Fitting a minibinder to a basic face of Rho

The surface this binder covers is a helical stretch rich in lysine and arginine, broken up by histidines, threonines and a few hydrophobic side chains. It belongs to the Rho termination protein of a candidate division KSB3 bacterium, and the sequence may represent just one domain. All structures and binding outcomes here come from computation, with no experimental measurement behind them.

Target: MDLKTLKKMPVPKLREEALKFDDLHGVHGMNKSQLIDALKEKYGITEEAREREDLHARKLNIKARIRKLKAEKAQATQDGDSEKVTNLRKRLHRERHLLKKIARKAKAQSLANA

Starting binder: SEVRRRAEEVLEEYERKMRRAKNPEELDKIFEEAEDRLAEVIDEYVEDEDLEYLERLSDWGWMRLFRVDKRRLKYLLRQQ

Co-folded model of the target and the binder:
Amino acid sequence: MDLKTLKKMPVPKLREEALKFDDLHGVHGMNKSQLIDALKEKYGITEEAREREDLHARKLNIKARIRKLKAEKAQATQDGDSEKVTNLRKRLHRERHLLKKIARKAKAQSLANA
Amino acid sequence: SEVRRRAEEVLEEYERKMRRAKNPEELDKIFEEAEDRLAEVIDEYVEDEDLEYLERLSDWGWMRLFRVDKRRLKYLLRQQ
């Protein structure tokens, strides 16, 4: 259960989820924002966890593109097409650079906080 | 700078290896190893150096490797 899923739920579904917790009181009187806040606490959802989830999704998309480009490059090599291989290596570099940029920012922030 | 000096050492080593690659598959493996080694050197300095400088150094190093790769690849594919 993540914050994106909670925000997409209509109030009746959010209320149904909140009622599963016997220590939540006044659920029928809560508006959508109040229901989401209560469920965030019960599910342990934090802004830091949301940011990590978004970053993870971004990394997965980049990795998927890299896999496709690698397969295309292998085919172009087999075809003897040096121009296409060269172009695909440039495109692969850009995708790998995006991954490295993300990783370097995370490392720099971690070291600064230590 | 120390990071540039260390990056240049990696580049010179791998440029020599790439010029000796016997086939496109070997060349590709050497190039990817060179990219990983260059990234390892640069990553040691993310606390000590400006990130924009490190990014420019990374791009500069990659372009050097790319020029060697392009020339060697053209030669190897003509040998097929």

The 80-residue minibinder meets the target with its second and third helices. Every mutation is in the binder, and every residue named below with a number of 70 or higher is the target's. Each design is built on and compared with the baseline, the best design so far.

1. Problem: Does mutating alanine 39 to serine, glutamate 47 to lysine and aspartate 69 to serine impair binding? Solution: No, predicted binding improves. On helix 2, position 39 trades packing against the target's Lys100 for a hydrogen bond to Arg104, while position 47 still touches Leu111. On helix 3, Ser69 hydrogen-bonds to Arg89 in place of a salt bridge. No single mutation can take the credit, and all three enter the baseline.

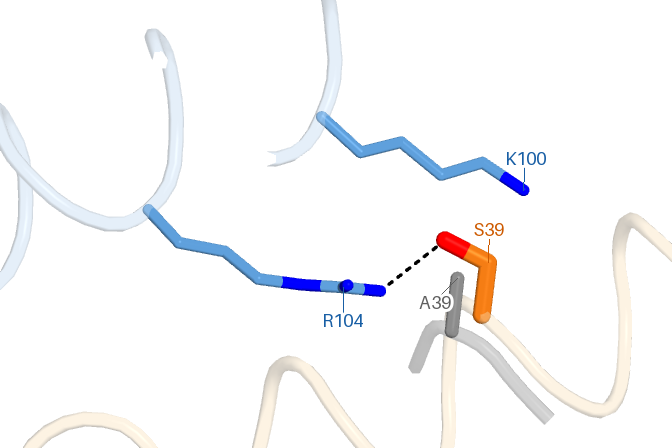
Alanine 39 to serine near Lys100 and Arg104, with the old side chain gray, the new one orange and target residues blue. Throughout, dashed lines are the polar contacts of just the one model drawn; some don't hold up in repeat predictions, and the text doesn't count them.

2. Problem: I need a binder at least as good as the baseline. Does aspartate 43 to isoleucine, with aspartate 59 to serine and phenylalanine 66 to aspartate, clear that bar? Solution: No, it is predicted to fall far short, with no reliable pose. In the baseline, Asp43 pairs with Arg104, Asp59 hydrogen-bonds to His93, and Phe66 rests against Thr86, Arg89 and Lys90. Any of these could be the costly one to replace.

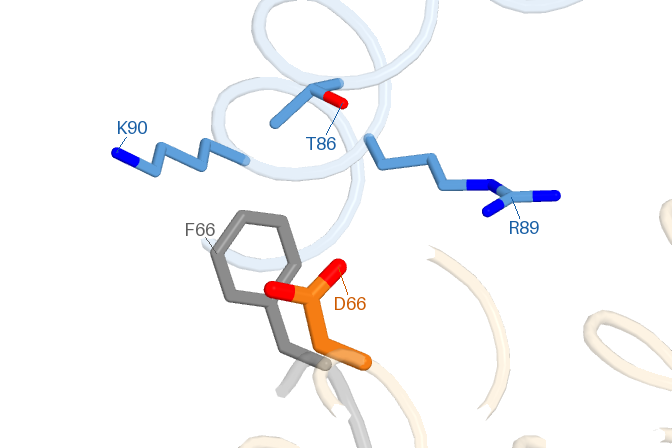
Phenylalanine 66 to aspartate, with the target's Thr86, Arg89 and Lys90.

3. Problem: Should I prioritize proline 24 to threonine plus aspartate 43 to glutamate? Solution: No, predicted binding falls sharply. Position 24 on helix 2 only grazes the target either way. Glu43 keeps the charge but loses both the Arg104 salt bridge and a backbone hydrogen bond to Lys107, making it the likelier cause.

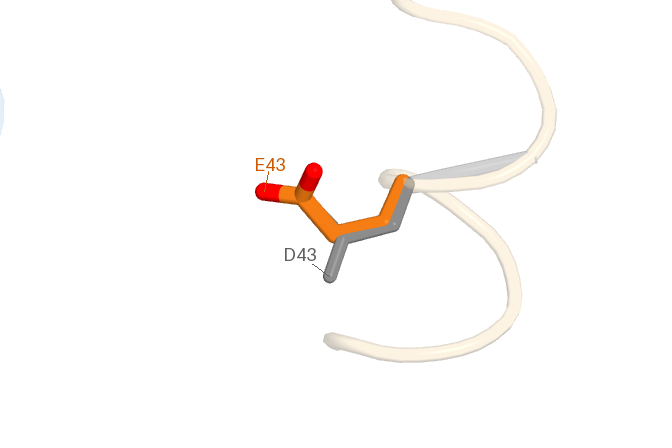
Aspartate 43 to glutamate, with the old binder laid onto the new pose and no target residue close enough to draw.

4. Problem: Is leucine 27 to lysine, with leucine 51 to phenylalanine and serine 69 to glycine, likely to strengthen binding? Solution: No, the prediction is far weaker, and the binder's placement is uncertain. Both leucines had only glancing contacts. Lys27 may bring positive charge too near Arg89, while glycine gives up the hydrogen bond to that arginine and could loosen helix 3.

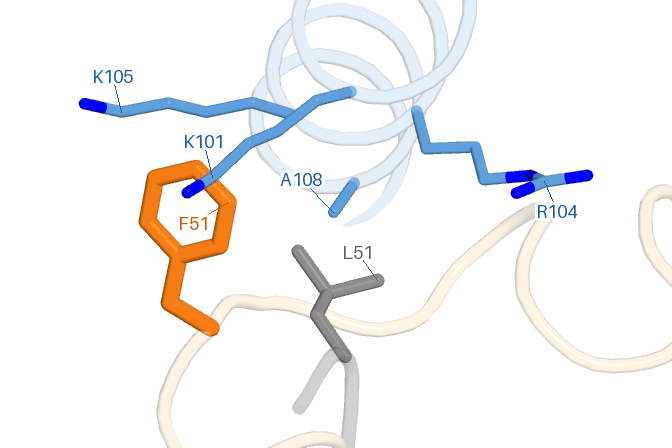
Leucine 51 to phenylalanine, laid onto the earlier pose beside Lys101, Arg104, Lys105 and Ala108.

5. Problem: Does phenylalanine 66 to tryptophan impair binding? Solution: Yes, severely, according to the prediction. The larger ring on helix 3 adds a hydrogen bond to the backbone of Thr86 but stops packing against Arg89. Binder residues Glu25, Glu32 and Glu55 also lose contacts, suggesting that the extra bulk disturbs the wider fit.

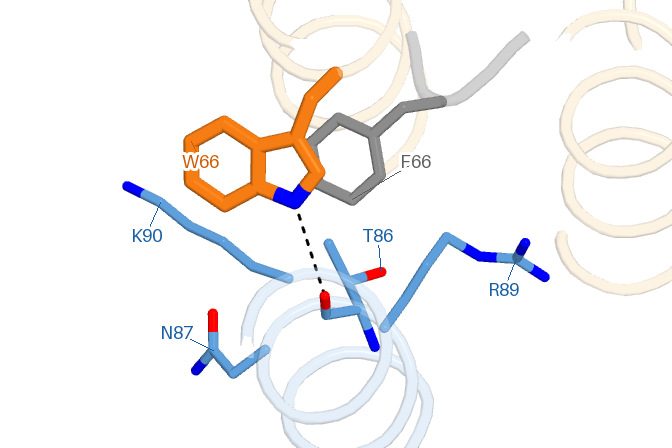
Phenylalanine 66 to tryptophan, with the target's Thr86, Asn87, Arg89 and Lys90.

6. Problem: Does aspartate 43 to glutamate, on its own, at least match the baseline? Solution: No, its predicted binding falls short. Glu43 again finds no stable partner, and the binder's Ser39, Ile42 and Val46 lose their contacts with Arg104. One extra methylene seems enough to upset this cluster on helix 2.

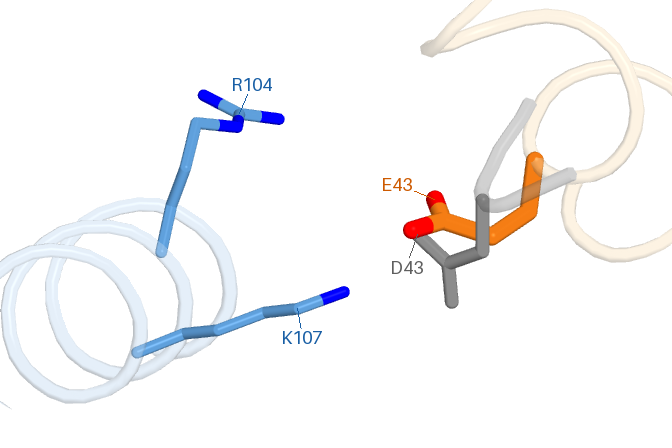
Aspartate 43 to glutamate beside the target's Arg104 and Lys107.

7. Problem: Should I prioritize serine 58 to methionine, phenylalanine 66 to glutamine and serine 69 to threonine, all on helix 3? Solution: There is no particular reason to, as predicted binding is about the same. Met58 and Gln66 only brush the target, while Thr69 keeps the hydrogen bond to Arg89 and adds packing against it. That may offset the missing ring. The baseline stays.

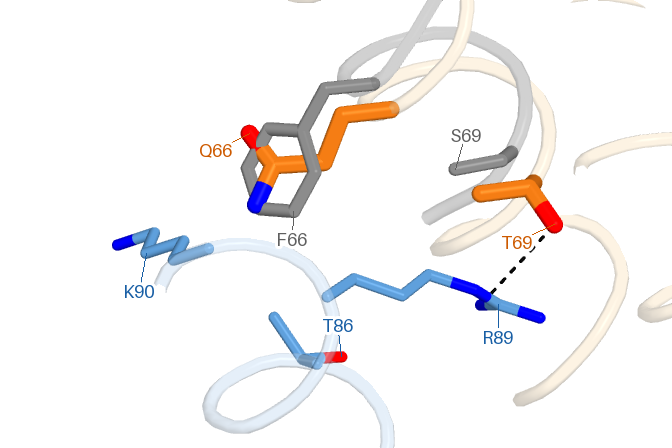
Phenylalanine 66 to glutamine and serine 69 to threonine near Thr86, Arg89 and Lys90.

8. Problem: Is phenylalanine 66 to isoleucine likely to strengthen binding? Solution: No, it is expected to weaken it. Isoleucine still touches Arg89 but leaves Thr86 and Lys90. The shorter, branched side chain apparently covers less of this patch, with no second mutation to compensate.

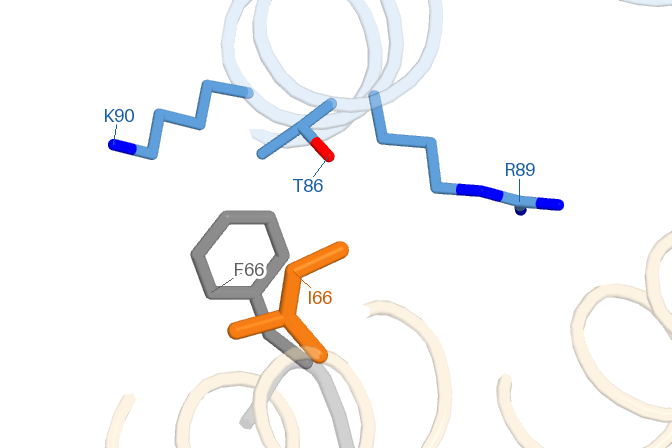
Phenylalanine 66 to isoleucine, with the target's Thr86, Arg89 and Lys90.

9. Problem: Does aspartate 43 to asparagine impair binding? Solution: Yes, predicted binding drops steeply. Asparagine has a similar shape but no charge, so the Arg104 salt bridge goes and no lasting contact replaces it. As with glutamate, the neighbors on helix 2 also let go of Arg104.

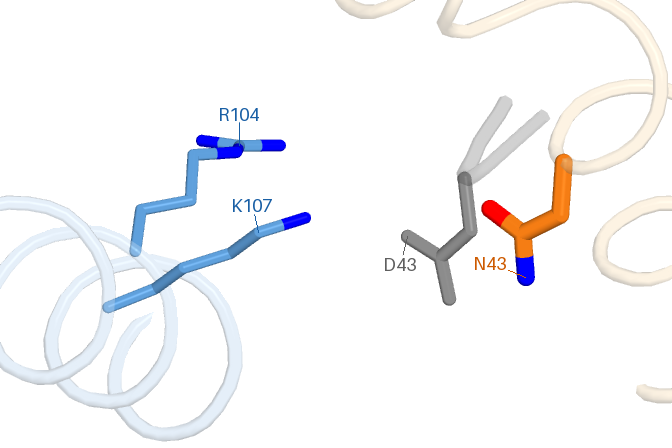
Aspartate 43 to asparagine beside the target's Arg104 and Lys107.

10. Problem: Does arginine 4 to glutamate, paired with phenylalanine 66 to tryptophan, hold up against the baseline? Solution: No, the prediction puts it far behind. Position 4 on helix 1 has no consistent target contact with either charge. Trp66 again swaps Arg89 packing for a hydrogen bond to the Thr86 backbone, echoing design 5.

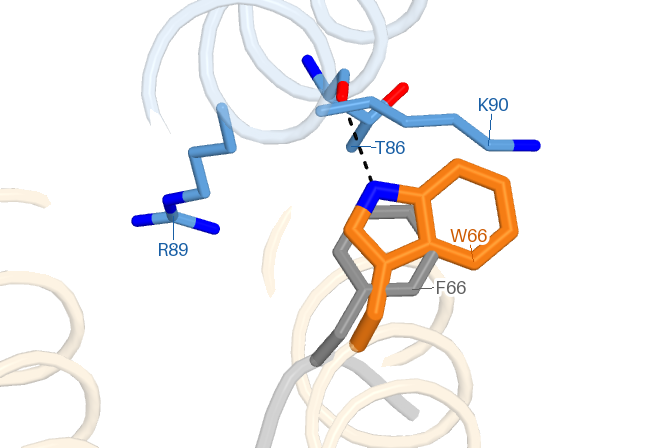
Phenylalanine 66 to tryptophan near the target's Thr86, Arg89 and Lys90.

11. Problem: Should I prioritize isoleucine 42 to methionine? Solution: Yes, predicted binding rises. Both side chains pack against Arg104, so the local contact does not explain the gain. Flexible, unbranched methionine may let helix 2 settle differently: Asp28 now packs against Lys73, Ser39 hydrogen-bonds to Lys100, and Asp36 takes over from Glu32 and Glu35 in pairing with Arg96. Met42 joins the baseline.

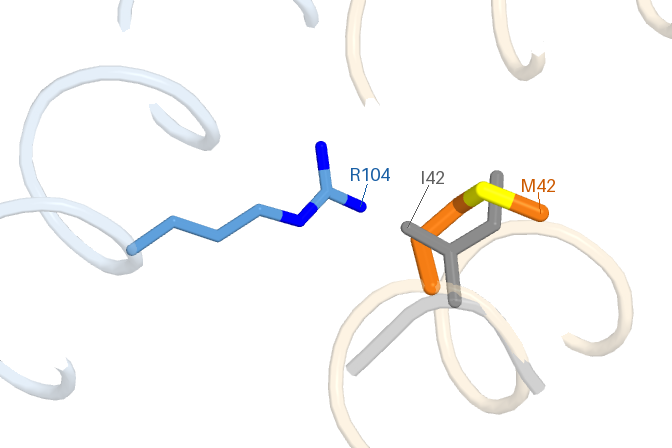
Isoleucine 42 to methionine beside the target's Arg104.

12. Problem: Is glutamate 35 to methionine plus aspartate 43 to leucine likely to strengthen binding? Solution: Yes, the prediction improves, and the binder shifts on the target. Position 35 is only lightly engaged before and after. Leu43 gives up the bonds to Arg104 and Lys107 and packs against Lys100, whose long hydrocarbon stem can suit a nonpolar partner. Further along helix 2, Glu32 and Asp36 gain salt bridges to Arg96 and Lys70, respectively. Asp43 thus appears dispensable in this new pose. The credit goes to the pair, and both mutations carry forward.

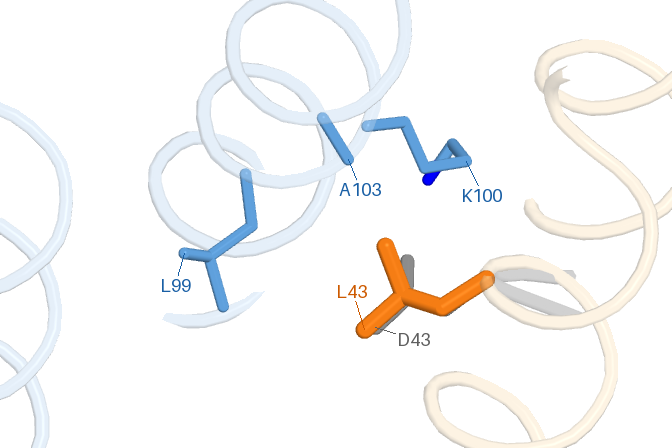
Aspartate 43 to leucine near Leu99, Lys100 and Ala103, with the old binder laid onto the new pose.

13. Problem: Does aspartate 28 to glutamate, with aspartate 36 to glutamine and tryptophan 62 to threonine, impair binding? Solution: Yes, the predicted loss is large, and no dependable pose emerges. Asp28 had paired with Lys73 and Arg89, Asp36 with Lys70 and Arg96, and Trp62 lay across Arg89, Lys90 and His93. Lengthening one acid, neutralizing another and removing a broad ring may each contribute.

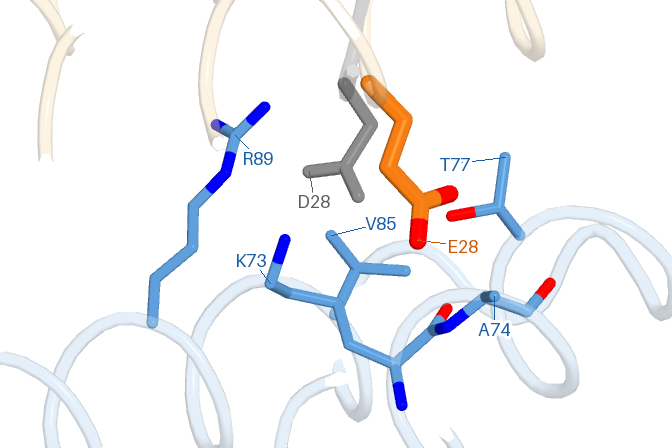
Aspartate 28 to glutamate, laid onto the earlier pose near Lys73, Thr77 and Arg89.

14. Problem: Is a design with phenylalanine 31 to leucine and phenylalanine 66 to tryptophan at least as good as the baseline? Solution: No, it is computed to be much worse. The binder moves, taking position 31 on helix 2 from Arg89 to His93, and position 66 from Thr86 to Arg89, Lys90 and His93. Contacts with Lys70, Lys73 and Thr77 are lost, which may outweigh the new packing.

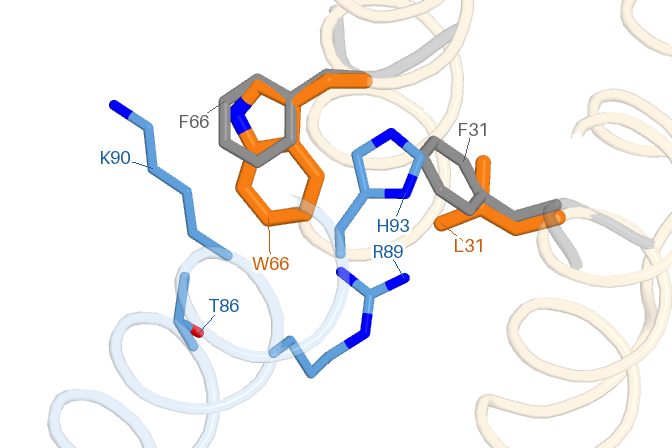
Phenylalanine 66 to tryptophan and phenylalanine 31 to leucine near Thr86, Arg89, Lys90 and His93, with the old binder laid onto the new pose.

15. Problem: Should I prioritize methionine 35 to glutamate, serine 39 to alanine and tryptophan 62 to phenylalanine? Solution: Not especially, since predicted binding hardly changes. In a shifted pose, Glu35 bonds to His93 and Arg96, and position 39 moves from Arg96 to Lys100. Phe62 keeps Lys90 and His93 but loses Arg89. Gains and losses seem to cancel, and the baseline stays.

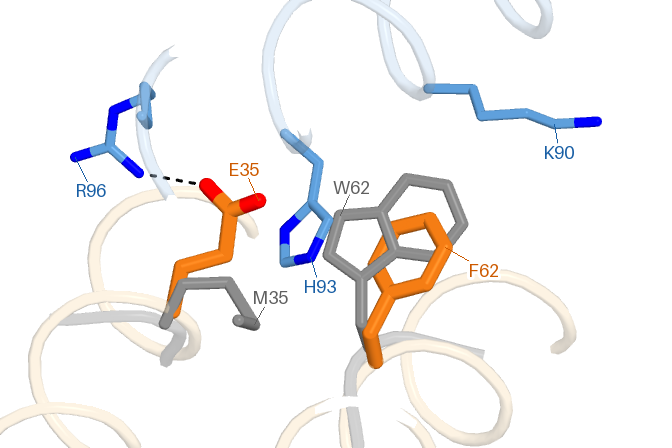
Tryptophan 62 to phenylalanine and methionine 35 to glutamate near Lys90, His93 and Arg96, with the old binder laid onto the new pose.

16. Problem: Is glutamate 25 to valine, with valine 46 to leucine and glutamate 55 to glutamine, likely to strengthen binding? Solution: No, it is predicted to be roughly neutral. Val25 adds Gln78 to its Thr77 contact, and Gln55 on helix 3 gains hydrogen bonds to His97 and Lys100. Leu46 keeps Ala103 and Arg104 but loses Lys100 and Lys107, perhaps balancing those gains. None is carried forward.

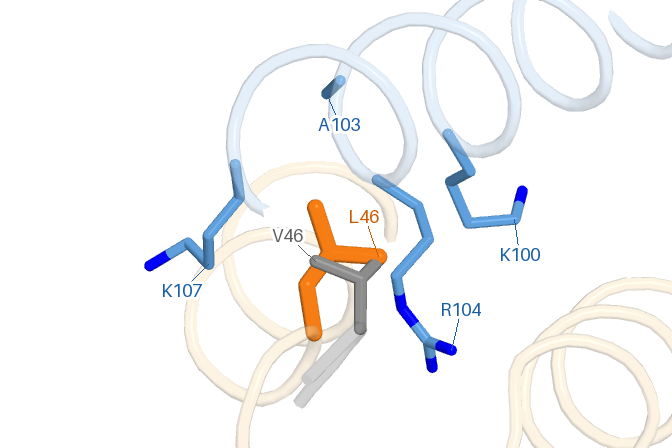
Valine 46 to leucine, with the target's Lys100, Ala103, Arg104 and Lys107.

17. Problem: Does phenylalanine 31 to tryptophan, with glutamates 32 and 49 each to arginine, impair binding? Solution: Yes, heavily in the prediction, which yields no trustworthy pose. Glu32 had paired with Lys73 and Arg96, and Glu49, in a loop, made a backbone hydrogen bond with Arg104. Arginines probably repel this basic surface, and Trp31 may crowd Arg89.

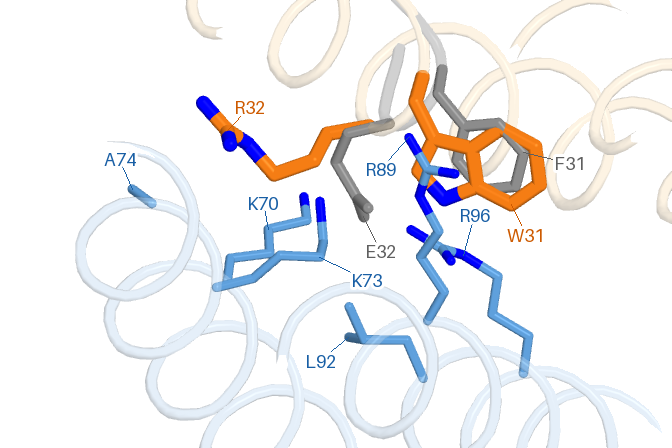
Glutamate 32 to arginine and phenylalanine 31 to tryptophan, laid onto the earlier pose near Lys70, Lys73, Arg89 and Arg96.

18. Problem: Can aspartate 28 to glutamine, phenylalanine 31 to tryptophan and methionine 35 to tryptophan together match the baseline? Solution: No, they are predicted to fall well below it, leaving the pose unresolved. Glutamine cannot reproduce the salt bridges from Asp28 to Lys73 and Arg89. Two bulky rings on the same face of helix 2 may also hold the proteins apart.

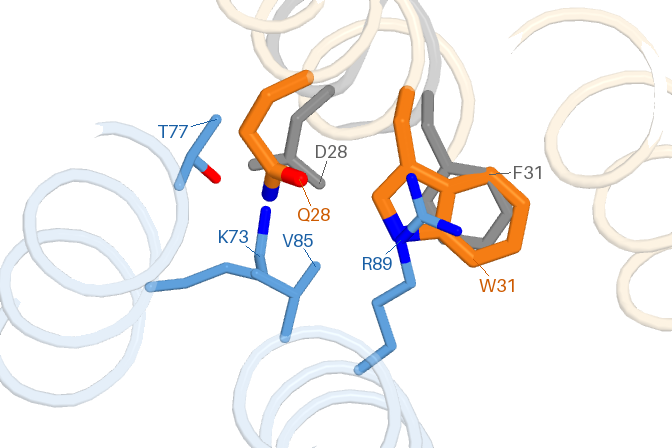
Aspartate 28 to glutamine and phenylalanine 31 to tryptophan, laid onto the earlier pose near Lys73, Thr77, Val85 and Arg89.

19. Problem: Should I prioritize phenylalanine 31 to aspartate plus tryptophan 62 to isoleucine? Solution: No, predicted binding falls a long way. The binder shifts, and Asp31 bonds to Arg89 and His93, while Ile62 leaves Arg89, Lys90 and His93 for His97. Contacts with Lys70, Lys73 and Thr77 are lost too. A new salt bridge seems a poor exchange for these aromatic rings.

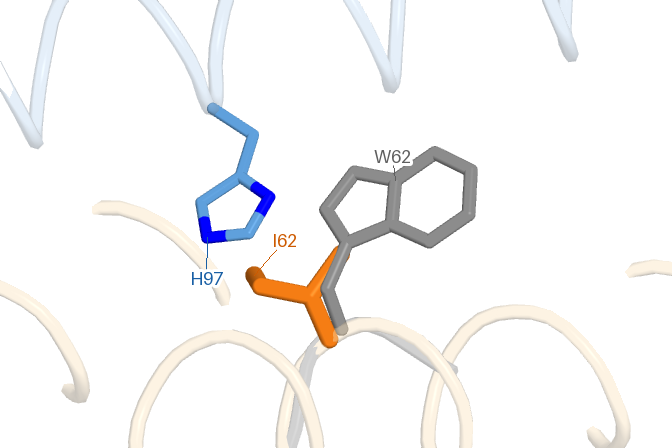
Tryptophan 62 to isoleucine beside His97, with the old binder laid onto the new pose.

Design 12 is the best overall, with a confidently modelled interface and far better predicted binding than the start. It carries Met35, Ser39, Met42, Leu43, Lys47 and Ser69.

Final binder: SEVRRRAEEVLEEYERKMRRAKNPEELDKIFEEAMDRLSEVMLEYVKDEDLEYLERLSDWGWMRLFRVSKRRLKYLLRQQ

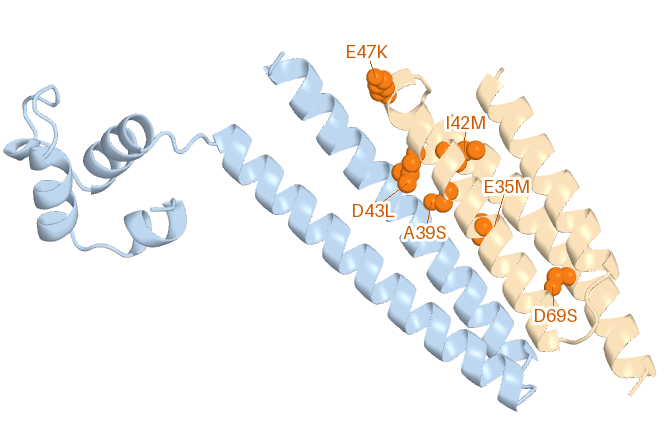
The final complex, with the target pale blue, the binder pale orange and side chains that differ from the start shown as orange spheres.

So what does this target want? The predictions favor acids at binder positions 28, 32 and 36, facing the target's Lys70, Lys73, Arg89 and Arg96, and aromatic rings at 31 and 62, against Arg89, Lys90 and His93. Phenylalanine is tolerated at 62 in one combination. These positions were only changed alongside others, so their individual importance is inferred. On helix 3, the favored design also offers Asp59 to His93 and His97, and a small hydroxyl side chain at 69 to Arg89.

Around Lys100 and Arg104, the predictions favor nonpolar packing from Met42, Leu43 and Val46, with methionine at 42 the one gain isolated to a single mutation. At 66, phenylalanine is predicted to beat both tryptophan and isoleucine. They argue against glutamate or asparagine in place of Asp43, and against combinations that strip out the acids or central rings, add bulk at 31 or put arginine at 32. On this charged surface, a new polar bond seems to help only if the surrounding fit survives.